Mutations in a minibinder against an XRE-family HTH domain

The target was a DNA-binding transcriptional regulator (XRE-family HTH domain) from Flavobacteriales.

Target sequence: MKKVKIEIEVYFISVQIFERRKKLGLTQLELANKLNISRASISNIEKGRHDISLEMLEKLCNLFKCSSTDLLGF

Starting binder: SDEEKLELMKLILEIVKLFLEILQDDDATKEEYKEILKEIREILKEIPKFDDEELKKIAQRLRKIRDIARERVKEKKAAQ

Here is the predicted structure of the unmutated complex.
């Protein structure tokens, strides 16, 4: 049960990232450039295919002007 | 039972994956999917507290949502 719950939470984080990128009017490429990663990596993150490191979480919070709680939901 | 809780969590997982795929469109009319996701997240938090009768009722409702989402994704792929 813990493994499935963790997998579900990854997808919820993906929704938060997608929503906040759209609110800023950024394309996937533009977000990728700001984070110094590939567009394919942004696409995979937003589709829930990649886990997000603590470093990436910090960068996203700074870019989106939000807290880690806002992205993680807890 | 733990088995019913696991089945409900797997159902939730499928729904969230389907909704994420639906939400990837640039369509502002998708607010209803976002509200359903918020409700599903609350259900996920409360799963340990539900008895088997409650789990069955929730699962029945979520299966209907899953079936609708599956059809929506299928329609989207067919239009490409």
């Amino acid at each position: 049960m813990k493994k499935v719950k963790i997998e579900i939470e990854v997808y919820f984080i993906s929704v938060q990232i997608f929503e906040r990128r759209k609110k800023l009017g950024l394309t996937q490429l533009e977000l990728a450039n700001k984070l110094n990663i590939s567009r394919a990596s942004i696409s995979n993150i937003e589709k829930g295919r990649h886990d997000i490191s603590l470093e990436m979480l910090e960068k996203l919070c700074n870019l989106f002007k939000c807290s880690s709680t806002d992205l993680l939901g807890f | 039972s733990d088995e019913e809780k696991l089945e409900l969590m797997k159902l939730i997982l499928e729904i969230v994956k389907l909704f994420l795929e639906i939400l990837q469109d640039d369509d502002a009319t998708k607010e209803e999917y976002k509200e359903i996701l918020k409700e599903i997240r609350e259900i996920l938090k409360e799963i340990p507290k539900f008895d088997d009768e409650e789990l069955k009722k929730i699962a029945q409702r979520l299966r209907k949502i899953r079936d609708i989402a599956r059809e929506r994704v299928k329609e989207k792929k067919a239009a490409q």

All structures and binding outcomes here were computed, and none was measured.

1. The first candidate put lysine in place of Leu13, valine in place of Lys17 and threonine in place of Arg41 in the starting binder, which had no reliable placement on the target. By the model, it was less likely to bind, and it was dropped. It also lacked a reliable placement, so contacts offered no explanation.

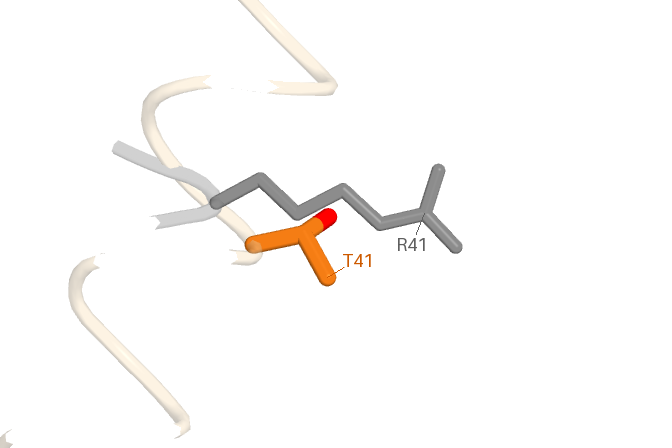
Threonine (orange) in place of binder Arg41 (gray), with the binders superimposed and no target residue (blue in other close-ups) near enough to draw. The close-ups each come from a single predicted structure, whose polar contacts are dashed; the text follows the consensus of the predictions, so the two can differ.

2. The starting binder next received valine in place of Ile12, proline in place of Glu53 and glutamine in place of Arg61. The model rated this candidate far more likely to bind, making it the running best. Val12 lay against target Ile8, while Pro53 made no lasting contact. Gln61 met target Phe12, Gly73 and Phe74 and hydrogen-bonded to the backbone of target Leu72. A neutral amide may suit this partly aromatic site better than a long, charged arginine, although no mutation was tested alone.

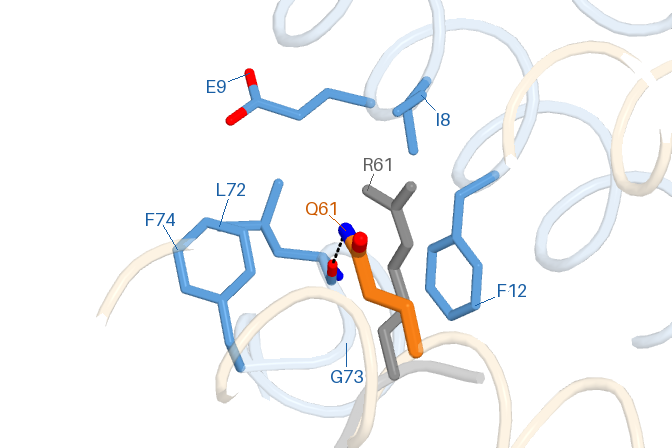
Glutamine in place of Arg61, superimposed near target Phe12, Leu72, Gly73 and Phe74.

3. This candidate had alanine in place of both Leu6 and Leu20, and tyrosine in place of Leu13. These leucines had covered a target strip including Met1, Ile8, Tyr11 and Val15. Predicted binding became far less likely, and the running best stood. No dependable pose remained, perhaps because the alanines left gaps and tyrosine crowded the interface.

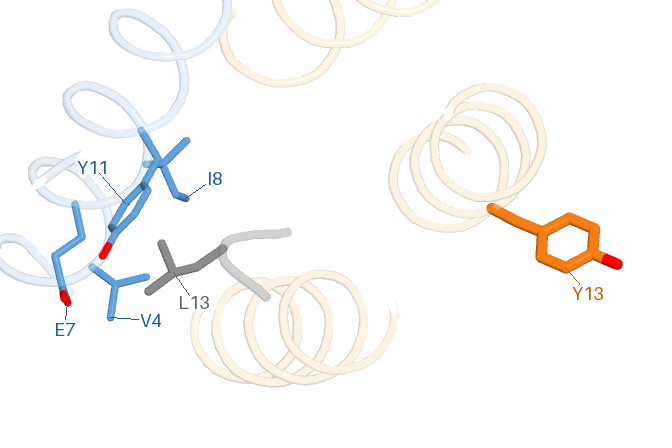
Tyrosine in place of Leu13, superimposed near target Val4, Glu7, Ile8 and Tyr11.

4. Phenylalanine went in place of Val16, isoleucine in place of Leu23 and leucine in place of Ile68. The old residues had touched target Tyr11, Val15 with Phe18, and Glu19, respectively. More likely to bind by the model, this candidate became the running best. Phe16 reached target Ile8 and Phe12, while the other two kept their partners. Binder Met9, Leu20 and Ile65 gained contacts with target Ile8, Glu46 and Val15, respectively, suggesting a closer overall fit.

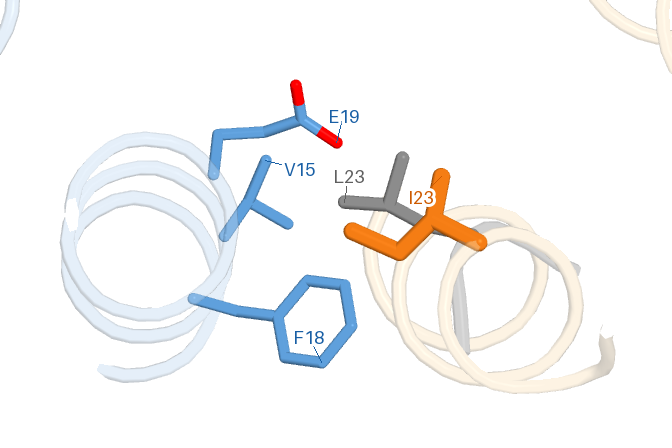
Isoleucine in place of Leu23, beside target Val15, Phe18 and Glu19.

5. The mutations were glutamate in place of Lys17, glutamine in place of Glu54 and serine in place of Gln61. Lys17 had touched target Tyr11, Glu54 had touched target Lys5, and Gln61 had hydrogen-bonded to target Glu9 and Leu72. The model judged binding far less likely, and none was kept. The binder had no clear placement; serine may have been too short to bridge glutamine's partners.

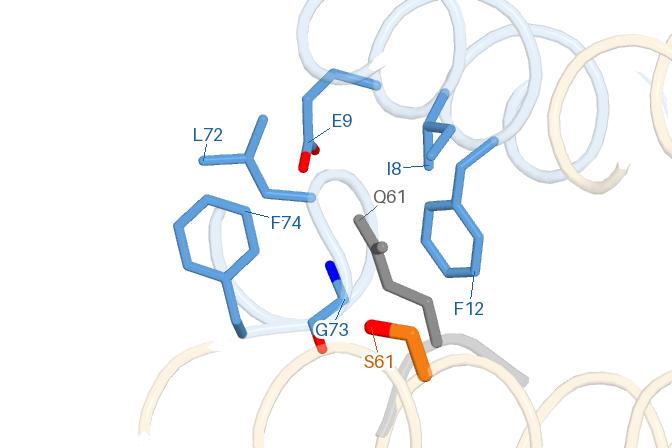
Serine in place of Gln61, superimposed near target Glu9, Phe12 and Leu72.

6. Next came methionine in place of Leu20, asparagine in place of Gln61 and isoleucine in place of Glu71. Leu20 had nestled among target Tyr11, Ser14, Val15, Glu46 and Lys47; Gln61 had bridged target Glu9 and Leu72; Glu71 had no regular partner. This candidate was far less likely to bind, by the model, and was discarded. Met20 lost target Tyr11 and Lys47, and Asn61 bonded to the backbone of target Gly73 instead. Altered shape and shorter reach were plausible causes.

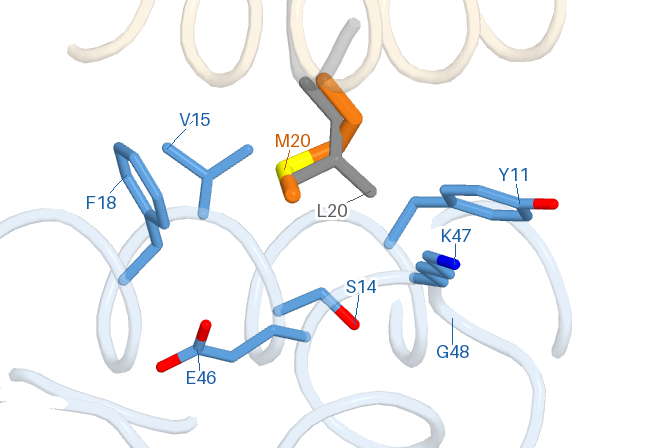
Methionine in place of Leu20, near target Tyr11, Ser14, Val15 and Glu46.

7. This candidate carried asparagine in place of Asp2, valine in place of Ile23 and serine in place of Glu71. Only Ile23 had made substantial contact, with target Val15 and Phe18. The model found it about as likely to bind, leaving the running best unchanged. Val23 retained only target Phe18, and binder Leu20 lost target Glu46, so the missing contacts appeared dispensable.

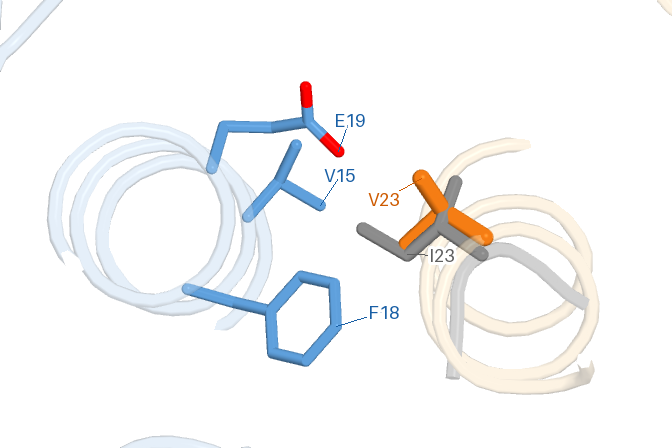
Valine in place of Ile23, beside target Val15, Phe18 and Glu19.

8. Glutamate stood in place of Asp2, methionine in place of Lys17 and aspartate in place of Glu54. The originals had grazed target Met1 and rested on target Tyr11 and Lys5, respectively. Binding was far less likely in the model, and the mutations were dropped. No trustworthy pose emerged to explain why, though lost charge at position 17 or reach at 54 could have mattered.

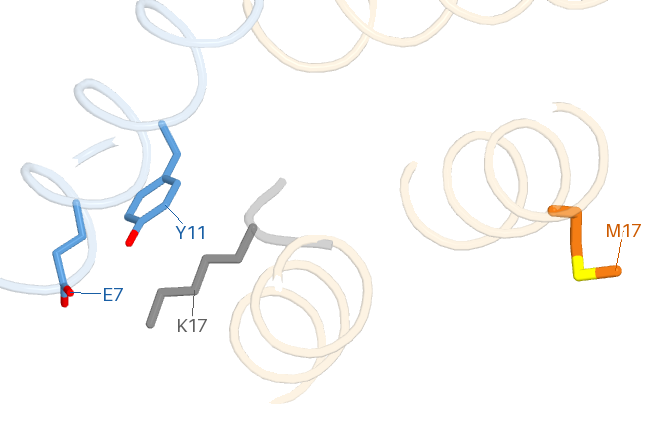
Methionine in place of Lys17, superimposed near target Glu7 and Tyr11.

9. The binder received tyrosine in place of Leu6, leucine in place of Phe19 and methionine in place of Gln61. Leu6 had touched target Met1 and Val4, Phe19 target Val15, and Gln61 target Glu9 and Leu72, among others. The candidate was predicted less likely to bind and was set aside. Tyr6 kept both partners, but Leu19 only brushed target Val15. Met61 occupied glutamine's site without its hydrogen bonds, suggesting that packing alone was insufficient there.

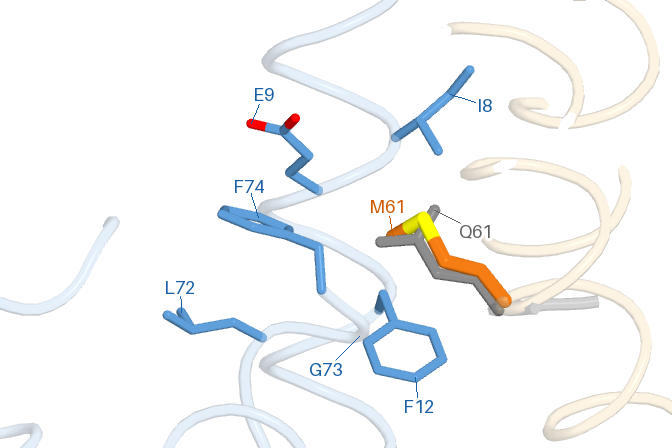
Methionine in place of Gln61, near target Ile8, Glu9, Phe12 and Gly73.

10. Histidine went in place of Phe19, aspartate in place of Gln60 and arginine in place of Lys64. Phe19 had covered target Val15, Gln60 had skimmed target Gly73 and Phe74, and Lys64 had lain against target Phe12 and Gly73. By the model, binding was far less likely, so the running best remained. The pose became uncertain, possibly because polar histidine and aspartate suited their nonpolar neighbours poorly.

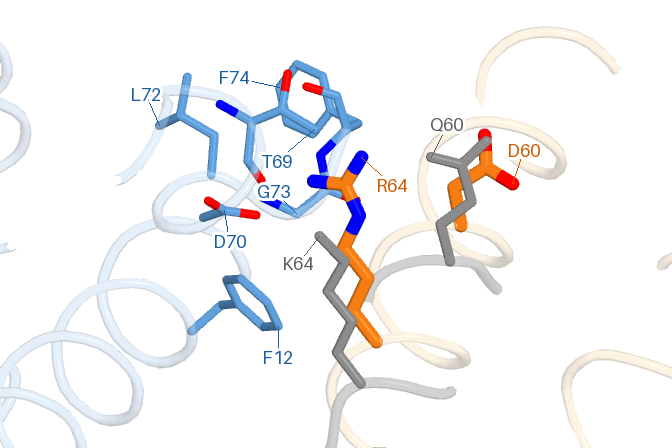
Arginine in place of Lys64 and aspartate in place of Gln60, superimposed near target Phe12, Gly73 and Phe74.

11. This candidate combined methionine in place of Leu13, valine in place of Leu20 and isoleucine in place of Gln61. Both leucines had contacted target Tyr11 and its neighbours, while Gln61 had bonded to target Glu9 and Leu72. Modelled as far less likely to bind, it was not retained. Met13 kept its partners, but Val20 lost target Ser14, Val15 and Glu46, and Ile61 formed no hydrogen bonds. These losses, with others at target Val4 and Ile8, probably contributed.

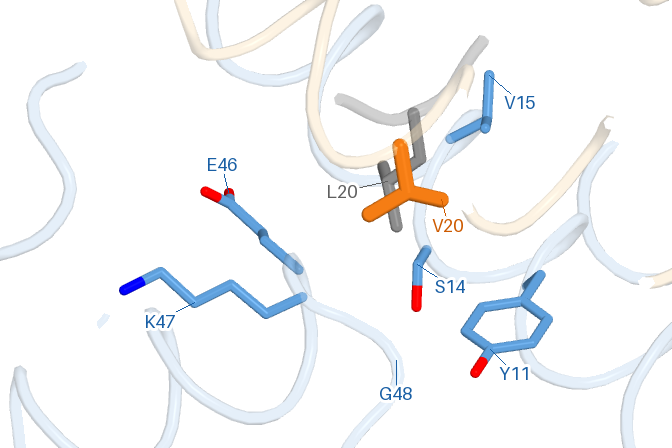
Valine in place of Leu20, near target Tyr11, Ser14, Val15 and Lys47.

12. The mutations were tyrosine in place of Glu54, glutamine in place of Ile58 and glutamate in place of Gln61. Their predecessors had touched target Lys5, Ile8 (faintly) and the site around Glu9, respectively. The model put binding as far less likely, and none was adopted. Tyr54 hydrogen-bonded to target Glu9 and the target Lys5 backbone, but Glu61 brought a negative charge close to that same Glu9. Repulsion and lost first-helix contacts may have outweighed the new bonds.

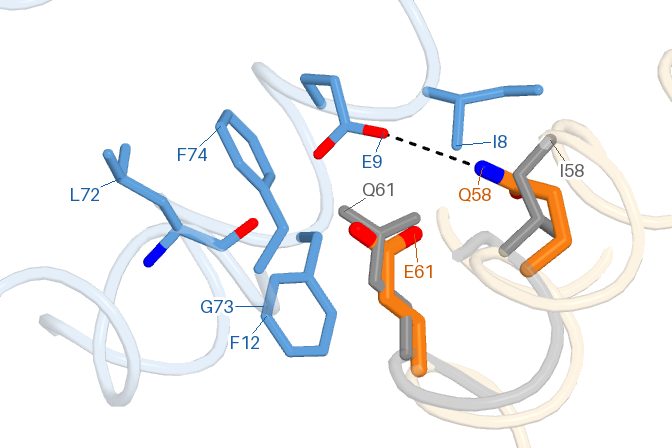
Glutamate in place of Gln61 and glutamine in place of Ile58, near target Ile8, Glu9 and Phe12.

13. Alanine stood in place of Lys17, histidine in place of Glu54 and leucine in place of Arg72. Lys17 and Glu54 had touched target Tyr11 and Lys5, and Arg72 had formed a salt bridge with target Glu19. This candidate was less likely to bind, by the model, and was dropped. Ala17 and His54 kept those partners, whereas Leu72 hardly reached target Glu19. Loss of the charge pair was one likely cost.

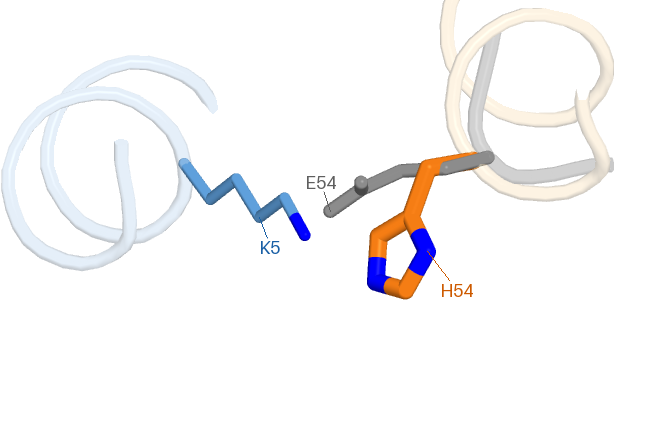
Histidine in place of Glu54, beside target Lys5.

14. Next were asparagine in place of Phe16, glutamate in place of Lys17 and tyrosine in place of Lys64. Together, the old residues had covered target Ile8, Tyr11, Phe12 and Gly73. Predicted binding was less likely, and the running best stayed. Asn16, Glu17 and Tyr64 hydrogen-bonded to the target's Ile8 backbone, Tyr11 and Gln16, respectively. These bonds apparently did not repay the loss of phenylalanine's packing and of binder Ile65's contact with target Val15.

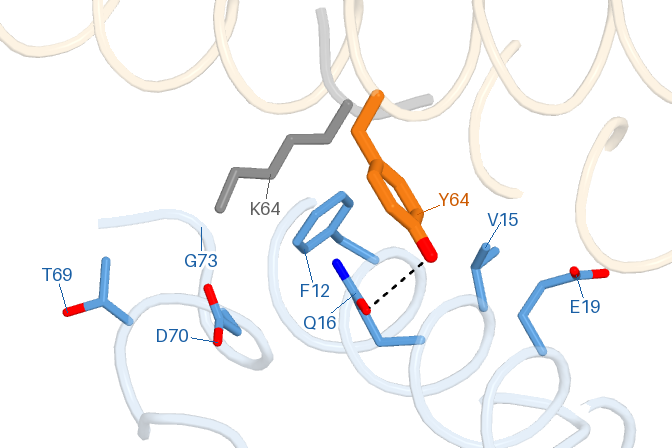
Tyrosine in place of Lys64, near target Phe12, Gln16 and Gly73.

15. This candidate had isoleucine in place of Leu13, methionine in place of Leu20 and alanine in place of Glu54. The leucines had flanked target Tyr11, and Glu54 had met target Lys5. The model rated it far less likely to bind, and it was discarded. Ile13 kept its partners, Met20 lost target Ser14 and Glu46, and Ala54 scarcely reached target Lys5. Contacts elsewhere were both gained and lost, so poorer fit at position 20 was only a tentative explanation.

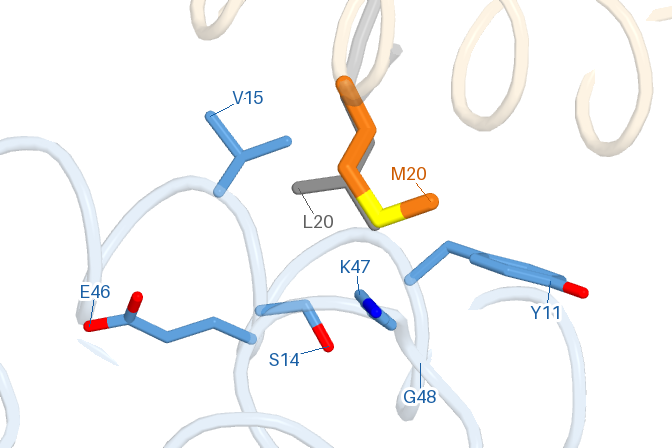
Methionine in place of Leu20, near target Tyr11, Ser14, Glu46 and Lys47.

16. Isoleucine went in place of Leu6, glutamate in place of Gln24 and histidine in place of Leu68. Leu6 had touched target Met1 and Val4, Gln24 target Phe18 and the Glu46 backbone, and Leu68 target Glu19. Binding was computed to be far less likely, and the mutations were not kept. His68 added a hydrogen bond to target Gln16, but Ile6 lost steady contact. Glu24 lost the backbone hydrogen bond, plausibly because a carboxylate cannot donate one. Either loss could have contributed.

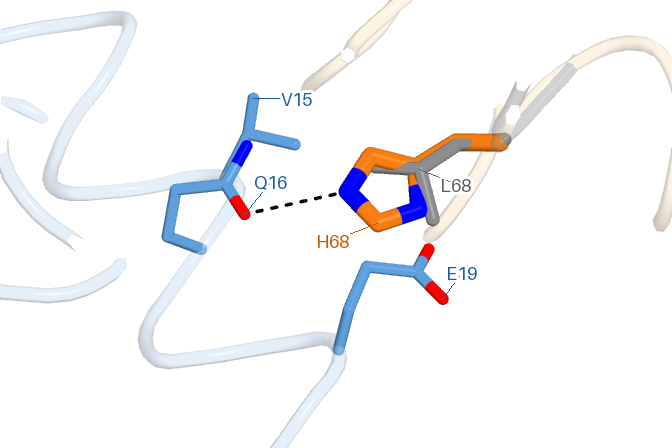
Histidine in place of Leu68, near target Val15, Gln16 and Glu19.

The best design overall was candidate 4, far more likely to bind than the start, by the model. It carried Val12, Pro53 and Gln61 from candidate 2, plus Phe16, Ile23 and Leu68.

Final binder: SDEEKLELMKLVLEIFKLFLEIIQDDDATKEEYKEILKEIREILKEIPKFDDPELKKIAQQLRKIRDLARERVKEKKAAQ

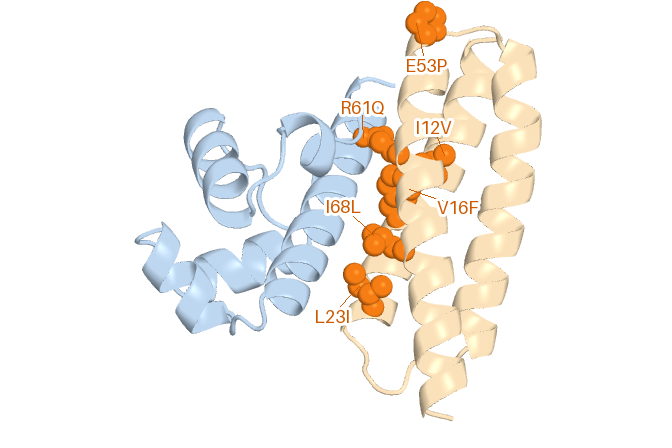
The final complex, with the target pale blue, the binder pale orange and the mutated side chains as orange spheres.

The predictions favored a hydrophobic face on the binder's first helix, with Leu6, Met9, Val12, Leu13, Phe16, Phe19 and Leu20 covering target Met1, Val4, Ile8, Tyr11, Phe12 and Val15. Position 23 accepted isoleucine or valine. On the third helix, they favored a neutral glutamine at 61, long enough to link target Glu9 and the Leu72 backbone, alongside nonpolar Ile65 and Leu68. Binder Lys17, Gln24, Glu54 and Lys64 supplied further contacts, and Arg72 paired with target Glu19.

Because mutations came in groups, these preferences remained inferences. The predictions argued against shrinking or reshaping Leu20, putting polar residues at 16 or 19, replacing Gln61, placing an acid beside target Glu9, and trading hydrophobic packing for extra hydrogen bonds.